The surface covered by this nanobody was a largely nonpolar patch, formed by helices and neighbouring loops, on a thioredoxin from candidate-phyla bacteria. All structures and effects on binding described here were computed rather than measured, and may be mistaken.

Target sequence: MKEQESATADNPLSKALKSKRPVLADFGRGTCIPCKMMQPILEKLQKEYAGKAEVLIIDVGEYAALARKYKIMMIPTQIFFDPSGKEVYRHQGFMPEQDIIAQLKKMGVE

Starting nanobody: QVQLVESGGRLVQTGGSLRLSCAASGDTERIYLEGWFRQAPGKEREFVAAIELRGGSKYYADSVAGRFTISRDNAKNTVALQMNSLKPEDTAIYYCAAEYIGRGFGNADYWGQGTQVTVSS

Computed backbone of the complex, before any changes:
């Protein structure tokens, strides 16, 4: 159950940013072709990086205010946050699994 | 505004090869990604392969990597899927798909009618 929807209050991203772990947030929607290509990759990485990094799949229709706050201009868009909560990188479009892993390694995640 | 027509699906034996083709017509200049999805009976439609029209980057599902090759003929506005070393697990309806450049979150998806591929033991 979602307790509230707000760009500045509790949402999946704000909760993940409090974890003090690196965060990957994929902003997307199940109806776009490159979003469909991302889905199995993100599900795999959620499992592989459990306890090491937060991997989020954020539906822009459900969290429209959050998408506007982060200026999501196209989907899918991946945003990477360091443990301090700073955005350190973003990518627009389909991002291959190997590129995601490479970016996480740059951020100190094995 | 875009029409996609698949061809080439048929019955083949395990270990065989097959080439699918997808012809695109209409306002094709705004397509930036084309590819193939498939749907086996009782399963959800799954990604197979895609090619970016700018740059030519190619992407494959793990289940088909090394066996399938996607290619594009810009002059004929066609995308092909060469399928080698076919397995019974590759049996599915194969759909051509294209992602159209849109604004914001409203990119347009176009889908073909599907072509049946059956791989027998």
């Amino acid at each position: 159950m979602k307790e509230q929807e707000s760009a500045t209050a509790d949402n999946p991203l704000s909760k993940a940013l409090k974890s003090k772990r690196p965060v990957l947030a994929d902003f997307g929607r199940g109806t776009c072709i490159p979003c469909k290509m991302m889905q199995p990759i993100l599900e795999k990485l959620q499992k592989e990086y459990a306890g090491k990094a937060e991997v989020l799949i954020i539906d822009v229709g459900e969290y429209a205010a959050l998408a506007r706050k982060y200026k999501i201009m196209m989907i899918p868009t991946q945003i990477f946050f360091d443990p301090s909560g700073k955005e350190v990188y973003r990518h627009q479009g389909f991002m291959p699994e190997q590129d995601i892993i490479a970016q996480l390694k740059k951020m100190g995640v094995e | 505004q875009v029409q996609l027509v698949e061809s080439g699906g048929r019955l083949v034996q395990t270990g065989g090869s097959l080439r699918l083709s997808c012809a695109a017509s209409g306002d094709t200049e705004r397509i930036y990604l084309e590819g193939w999805f498939r749907q086996a009976p009782g399963k959800e439609r799954e990604f197979v392969a895609a090619i970016e029209l700018r740059g030519g980057s190619k992407y494959y599902a793990d289940s088909v990597a090394g066996r399938f090759t996607i290619s594009r003929d810009n002059a004929k506005n066609t995308v092909a899927l060469q399928m080698n070393s076919l397995k019974p697990e590759d049996t599915a309806i194969y759909y051509c798909a294209a992602e159209y450049i849109g604004r914001g979150f409203g990119n347009a998806d176009y889908w073909g009618q599907g072509t049946q591929v059956t791989v027998s033991s």

Numbering runs sequentially along each chain, without an antibody scheme. On the target, Ile33, Pro34, Lys36 and Met37 formed a helical ridge, flanked by Phe94 and Pro96. The nanobody's CDR3 loop reached an adjoining patch of Val60, Ala67, Ile72 and Ile75. Each round altered binder residues in the parent sequence, the best design up to that point.

## Round 1: Ala98 and Glu99

Methionine was put in place of both Ala98 and Glu99 in CDR3. Ala98 had grazed target Ile33, while Glu99 had hydrogen-bonded to that residue's backbone and lain against Ile33 and Pro34. The predicted call was a large reduction in binding. No reliable pose emerged, perhaps because methionine cannot replace a carboxylate as a hydrogen-bond acceptor.

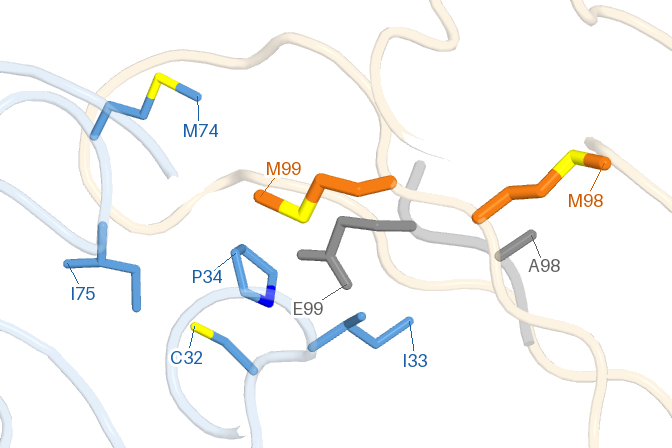
Methionines at 98 and 99 near target Ile33 and Pro34, with old side chains gray, new ones orange and target residues blue. Dashes in these pictures mark polar contacts in a single prediction; the discussion ignores those that don't recur across predictions.

## Round 2: Glu99 and Gly104

Aspartate replaced Glu99, the partner of the target's Ile33 backbone, and leucine replaced Gly104, which had brushed target Met73 and Met74. Bearing these substitutions, the binder was predicted to bind much less strongly. Its placement was uncertain. Aspartate keeps the charge but may have been too short for the hydrogen bond.

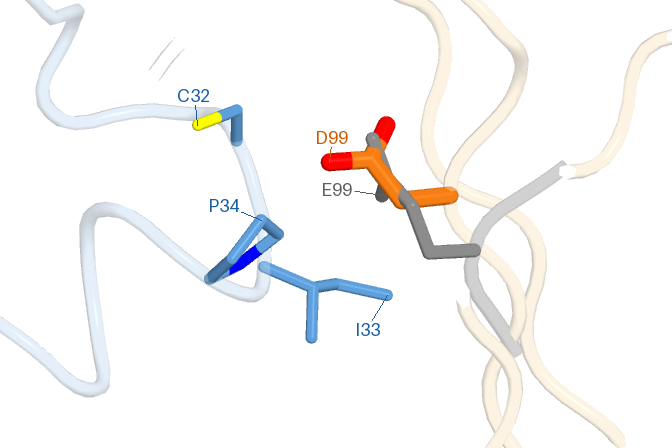
Aspartate in place of Glu99, beside target Cys32, Ile33 and Pro34.

## Round 3: Gly104 and Phe105

Arginine took the place of Gly104, and proline that of Phe105, whose ring had rested on target Val60, Ala67, Ile72 and Ile75. The variant was a weaker predicted binder than the parent sequence. Arg104 found no lasting partner, Pro105 reached only Ile75, and Glu99 lost its hold on Ile33. Proline probably left the nonpolar patch underfilled.

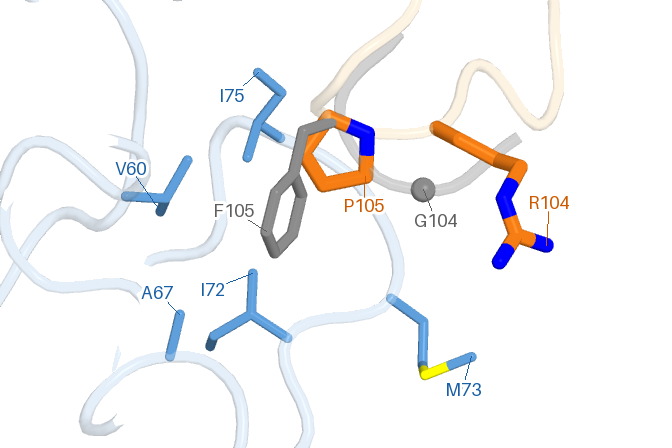
Pro105 and Arg104 with target Val60, Ala67, Ile72, Met73 and Ile75.

## Round 4: Tyr32, Tyr59 and Asn107

Leucine replaced Tyr32, serine Tyr59 and lysine Asn107. Tyr59, in CDR2, had covered target Met37, Phe94 and Pro96; Tyr32 and Asn107 had only skimmed Pro34 and Ile75, respectively. The predicted advantage went to the parent sequence. The variant had no dependable pose, possibly because serine offered too little nonpolar surface.

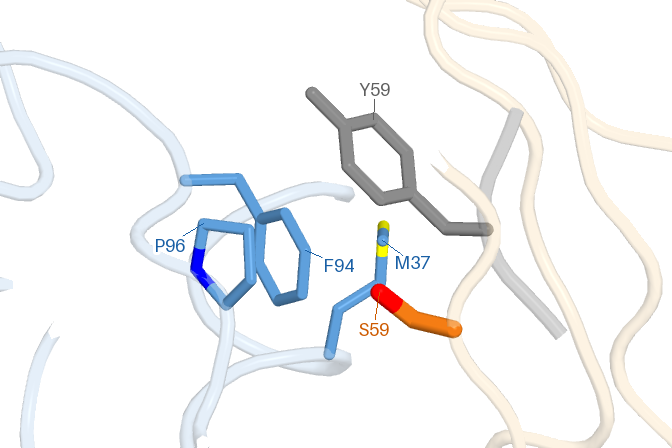
Serine in place of Tyr59, near target Met37, Phe94 and Pro96.

## Round 5: Leu33 and Ala97

Serine was placed at binder Leu33, in CDR1, and at Ala97, which had sat against target Pro34 and Ile33, respectively. The computed verdict was sharply reduced binding. No convincing complex formed. Hydroxyl groups against this nonpolar ridge may have given up water without gaining partners.

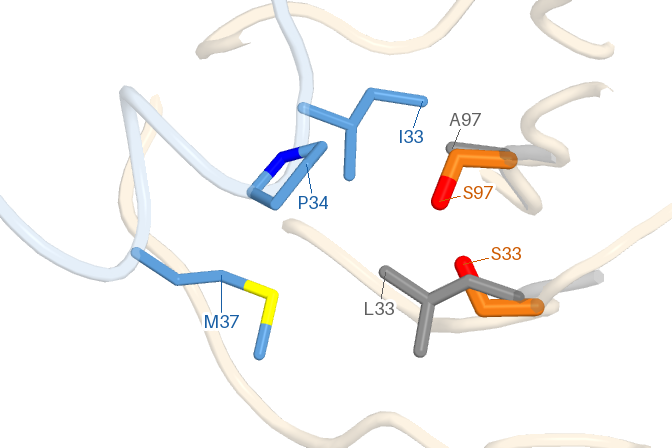
Ser33 and Ser97, overlaid on the parent pose, with target Ile33, Pro34 and Met37.

## Round 6: Ala50, Tyr59 and Phe105

Serine replaced Ala50, phenylalanine Tyr59 and leucine Phe105. The first two had touched target Met37, and the last the patch around Val60. With these substitutions, the binder was expected to hold the target far less strongly. The pose was unresolved, so modest changes in size and polarity apparently added up, or one mattered greatly.

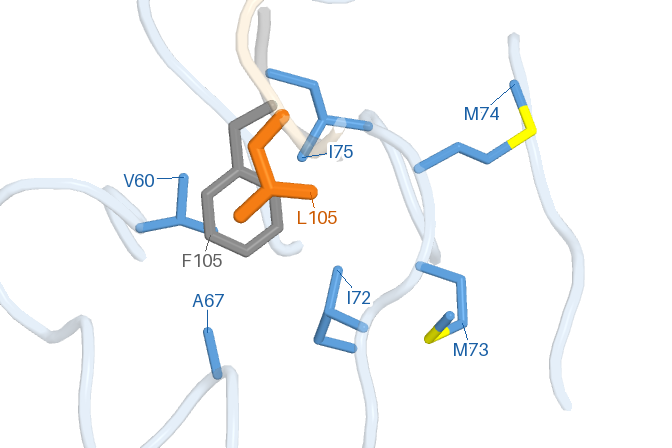
Leucine in place of Phe105, facing target Val60, Ala67, Ile72 and Ile75.

## Round 7: Leu33, Tyr59 and Asp109

Tyrosine replaced Leu33, leucine Tyr59 and glutamine Asp109. The old residues had met target Pro34, the surface around Phe94, and Ile33, respectively. The variant was comparable to the parent sequence in predicted binding.

The nanobody shifted. Tyr33 lay against target Ile33, Pro34 and Phe94 and hydrogen-bonded to the Phe94 backbone, Leu59 met Met37 and Pro40, and Gln109 bonded to the Thr31 backbone. These gains seemed to offset losses such as the contact between binder Phe47 and target Met37.

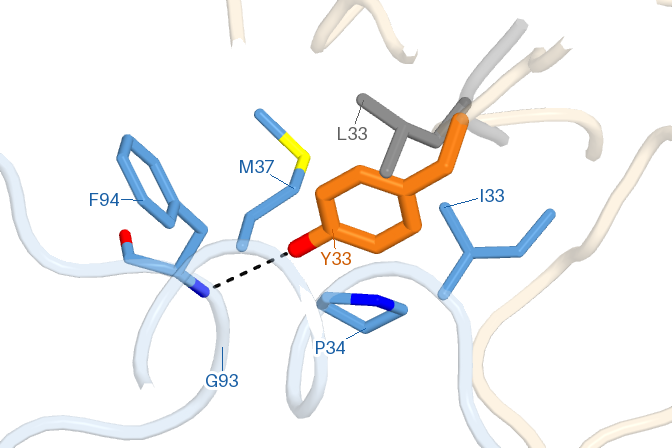
Tyrosine in place of Leu33, among target Ile33, Pro34, Met37 and Phe94.

## Round 8: Leu33 and Tyr59

Alanine took the place of Leu33, the neighbour of target Pro34, and threonine that of Tyr59, which had spanned Met37, Phe94 and Pro96. Against the parent sequence, the prediction was a tie. The pose moved, bringing Ala33 to target Ile33, Thr59 to Met37 and Pro40, and binder Tyr32 onto Pro34. Resettling evidently compensated for the smaller side chains.

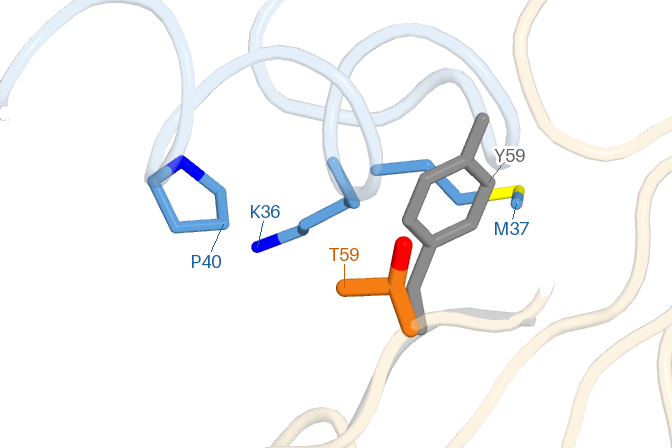
Threonine in place of Tyr59 near target Lys36, Met37 and Pro40, with the parent overlaid on the new pose.

## Round 9: Phe105 and Asp109

Methionine replaced Phe105, on the target's Val60 patch, and leucine replaced Asp109, beside target Ile33. Binding was predicted to fall steeply. No trustworthy pose was found; a flexible methionine may have been a poor substitute for a flat, rigid ring.

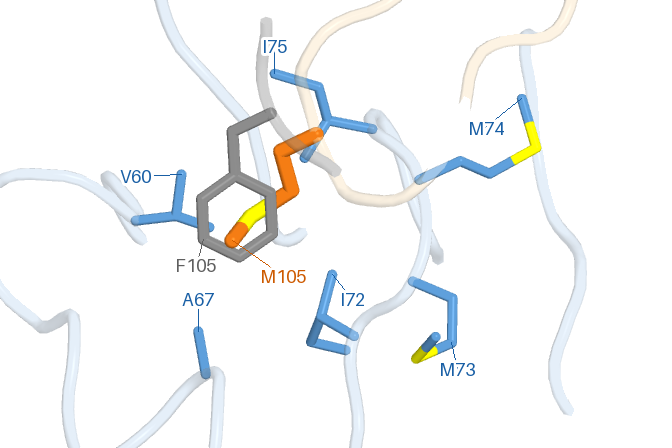
Methionine in place of Phe105, near target Val60, Ala67, Ile72 and Ile75.

## Round 10: Ala98 and Asp109

Isoleucine replaced Ala98 and methionine Asp109, both of which had bordered target Ile33. So substituted, the binder had a much lower predicted affinity. It lacked a settled pose. As in round 1, extra bulk at 98 may have disturbed the base of CDR3, though it was never tested alone.

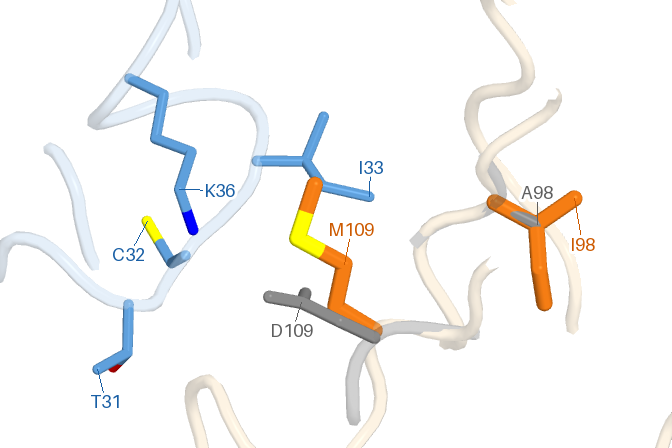
Met109 and Ile98, overlaid on the parent pose, with target Thr31, Ile33 and Lys36.

## Round 11: Tyr32, Tyr59 and Gly104

Isoleucine replaced Tyr32, alanine Tyr59 and glutamate Gly104. Tyr59 had packed broadly around target Phe94, whereas Tyr32 and Gly104 had made glancing contact with Pro34 and with Met73 and Met74, respectively. This was a far weaker predicted binder than its parent. No clear pose emerged, with lost nonpolar cover and the new charge both plausible causes.

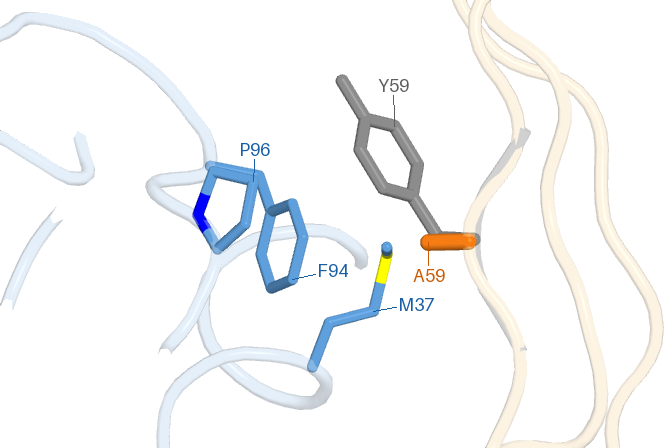
Ala59, overlaid on the parent pose, with target Met37, Phe94 and Pro96.

## Round 12: Tyr32 and Leu33

Arginine was put in place of both Tyr32 and Leu33, which had lain near and against target Pro34, respectively. The parent sequence held the predicted advantage. The variant could not be placed reliably, perhaps because the nonpolar ridge offered no countercharge.

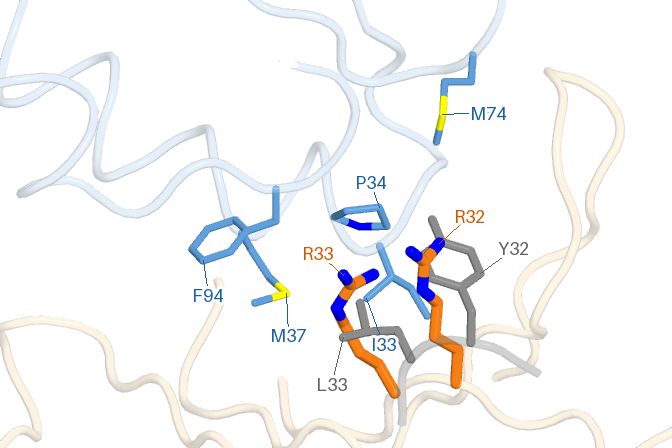
Arg32 and Arg33 near target Ile33, Pro34, Met37 and Phe94.

## Round 13: Tyr59 and Phe105

Isoleucine replaced Tyr59 and glycine Phe105, the rings that had covered the target around Phe94 and Val60, respectively. The predicted call was greatly diminished binding. The pose was indeterminate. Since leucine and threonine had been tolerated at 59, stripping the side chain from 105 was the likelier cause.

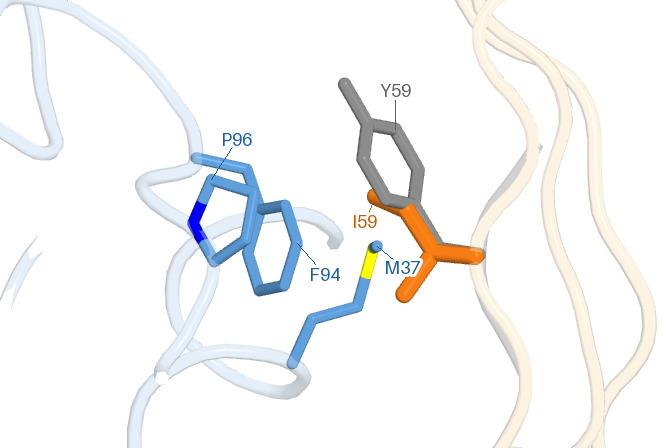
Ile59, overlaid on the parent pose, with target Met37, Phe94 and Pro96.

## Round 14: Leu33, Tyr59 and Phe105

Histidine replaced Leu33, next to target Pro34, while phenylalanine replaced Tyr59, over Phe94, and leucine replaced Phe105, over Val60. Carrying these substitutions, the binder was modelled as binding far more weakly. Again there was no firm pose. The Phe59 and Leu105 pair, shared with round 6, was the natural suspect.

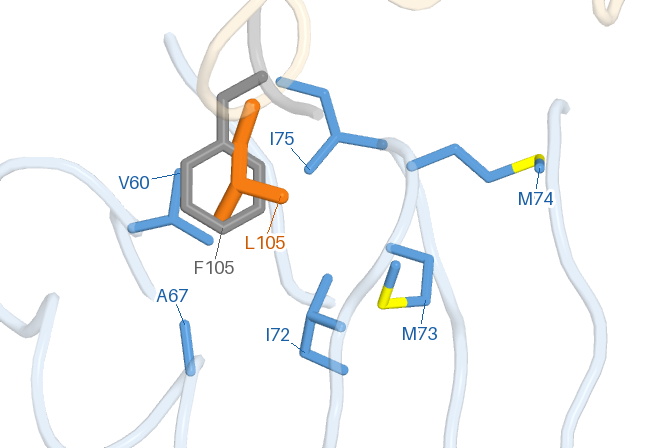
Leucine in place of Phe105, with target Val60, Ala67, Ile72 and Ile75.

## Round 15: Gly55, Phe105 and Asp109

Aspartate replaced Gly55, tyrosine Phe105 and proline Asp109. Gly55 had made no steady contact, Phe105 had occupied the target's Val60 patch, and Asp109 had touched Ile33. The variant was a far stronger predicted binder and became the parent sequence.

Tyr105 still rested on target Val60, Ile72 and Ile75 and added a hydrogen bond to the Ile72 backbone. Pro109 lay against Thr31 and Ile33, while Asp55 remained unengaged. Tyrosine plausibly combined ring packing with a polar anchor, and proline may have stiffened the loop, but their shares could not be separated.

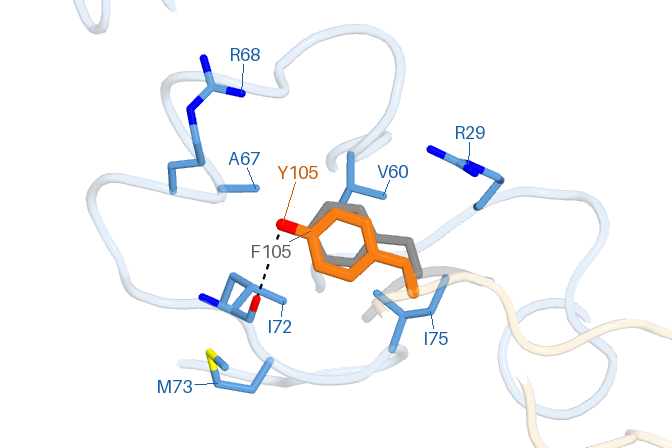
Tyrosine in place of Phe105, among target Val60, Ala67, Ile72 and Ile75.

## Round 16: Gly104 and Pro109

Isoleucine replaced Gly104, which had grazed target Met73, and serine replaced Pro109, which had touched Thr31 and Ile33. Predicted binding was level, and the parent sequence was retained. Ile104 packed against Met73, while Ser109 stayed beside Ile33 and hydrogen-bonded to the Thr31 backbone. Proline thus appeared replaceable, at least in this combination.

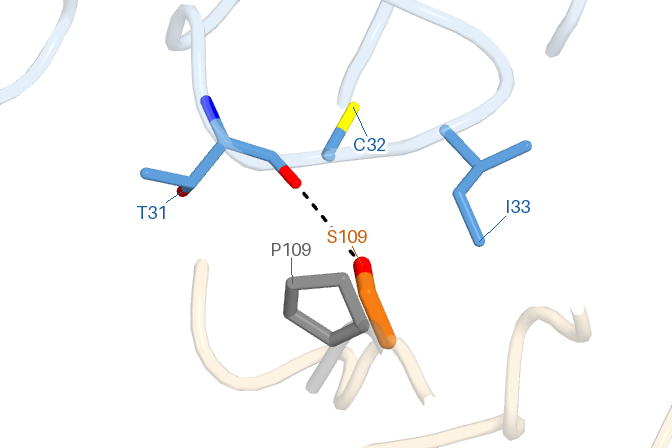
Serine in place of Pro109, beside target Thr31, Cys32 and Ile33.

## Round 17: Glu52 and Arg103

Phenylalanine took the place of Glu52, in CDR2, and serine that of Arg103, in CDR3. Neither old residue had touched the target consistently. The computed verdict was enhanced binding, and both substitutions were carried forward.

Phe52 packed against target Met37 and Phe94, and binder Leu33 also reached Met37, while Ser103 made no lasting contact. Exchanging an unengaged charge for a ring beside nonpolar side chains was the likeliest explanation, although it was not isolated.

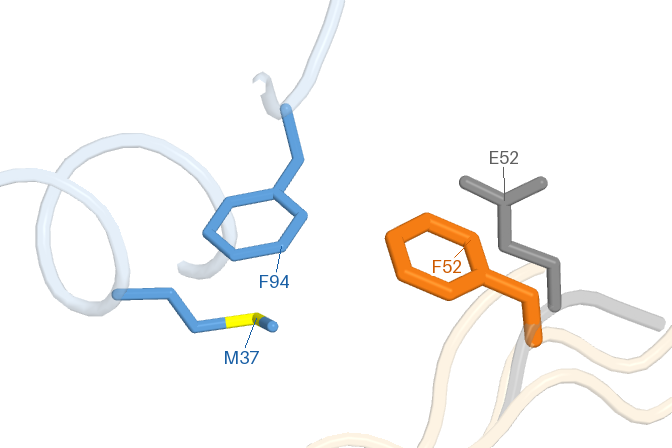
Phenylalanine in place of Glu52, with target Met37 and Phe94.

## Round 18: Tyr100 and Ile101

Arginine replaced both Tyr100 and Ile101, CDR3 residues without steady target partners. Bearing these substitutions, the binder was predicted to bind more strongly, and both were kept. Neither arginine engaged the target, so the contacts did not explain the gain.

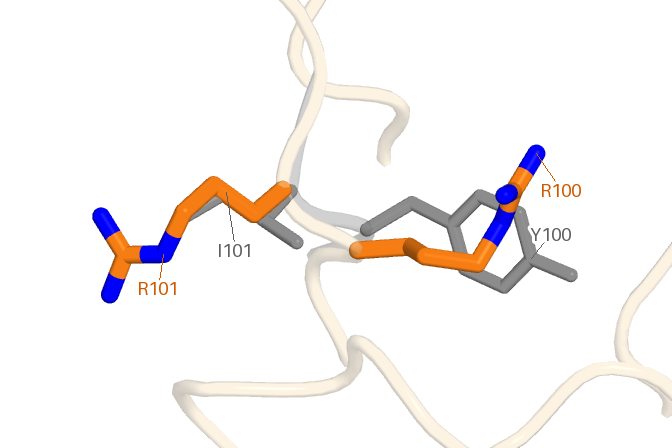
Arginines in place of Tyr100 and Ile101, with no target residue close enough to be drawn.

## What the predictions favored

The best design came from round 18 and far surpassed the starting nanobody in predicted binding, with a confidently modelled interface. It carried Phe52, Asp55, Arg100, Arg101, Ser103, Tyr105 and Pro109.

Final nanobody: QVQLVESGGRLVQTGGSLRLSCAASGDTERIYLEGWFRQAPGKEREFVAAIFLRDGSKYYADSVAGRFTISRDNAKNTVALQMNSLKPEDTAIYYCAAERRGSGYGNAPYWGQGTQVTVSS

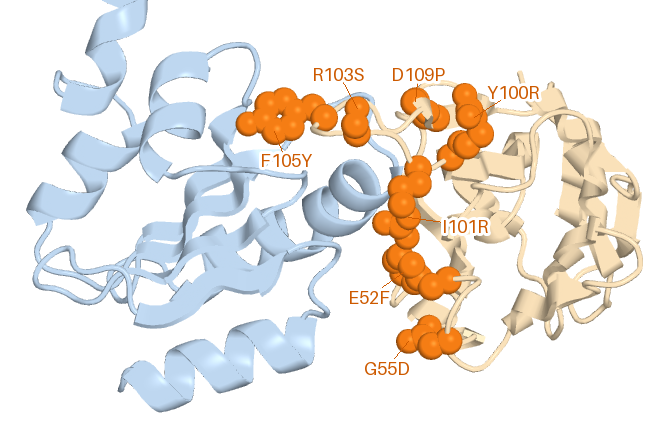
The final complex, with the target pale blue, the binder pale orange and side chains that differ from the start as orange spheres.

The predictions favored nonpolar cover for the target's ridge from Ile33 to Met37, supplied by binder Leu33, Phe37, Phe47, Ala50, Pro109 and Trp111. They favored rings at 52 and 59 against target Phe94, although some smaller residues at 59 were tolerated when the pose shifted. At 105 they favored an aromatic side chain over target Val60, Ile72 and Ile75, with tyrosine adding a hydrogen bond to the Ile72 backbone. Glutamate at 99 supplied another to the Ile33 backbone. Binder Asp62 formed a salt bridge with target Lys44, despite lying near the like-charged Glu97.

The predictions disfavored variants that removed the ring at 105, replaced Glu99, enlarged Ala98, or put serine or arginine at binder position 33. Because every round combined substitutions, these cautions applied most firmly to the combinations tried.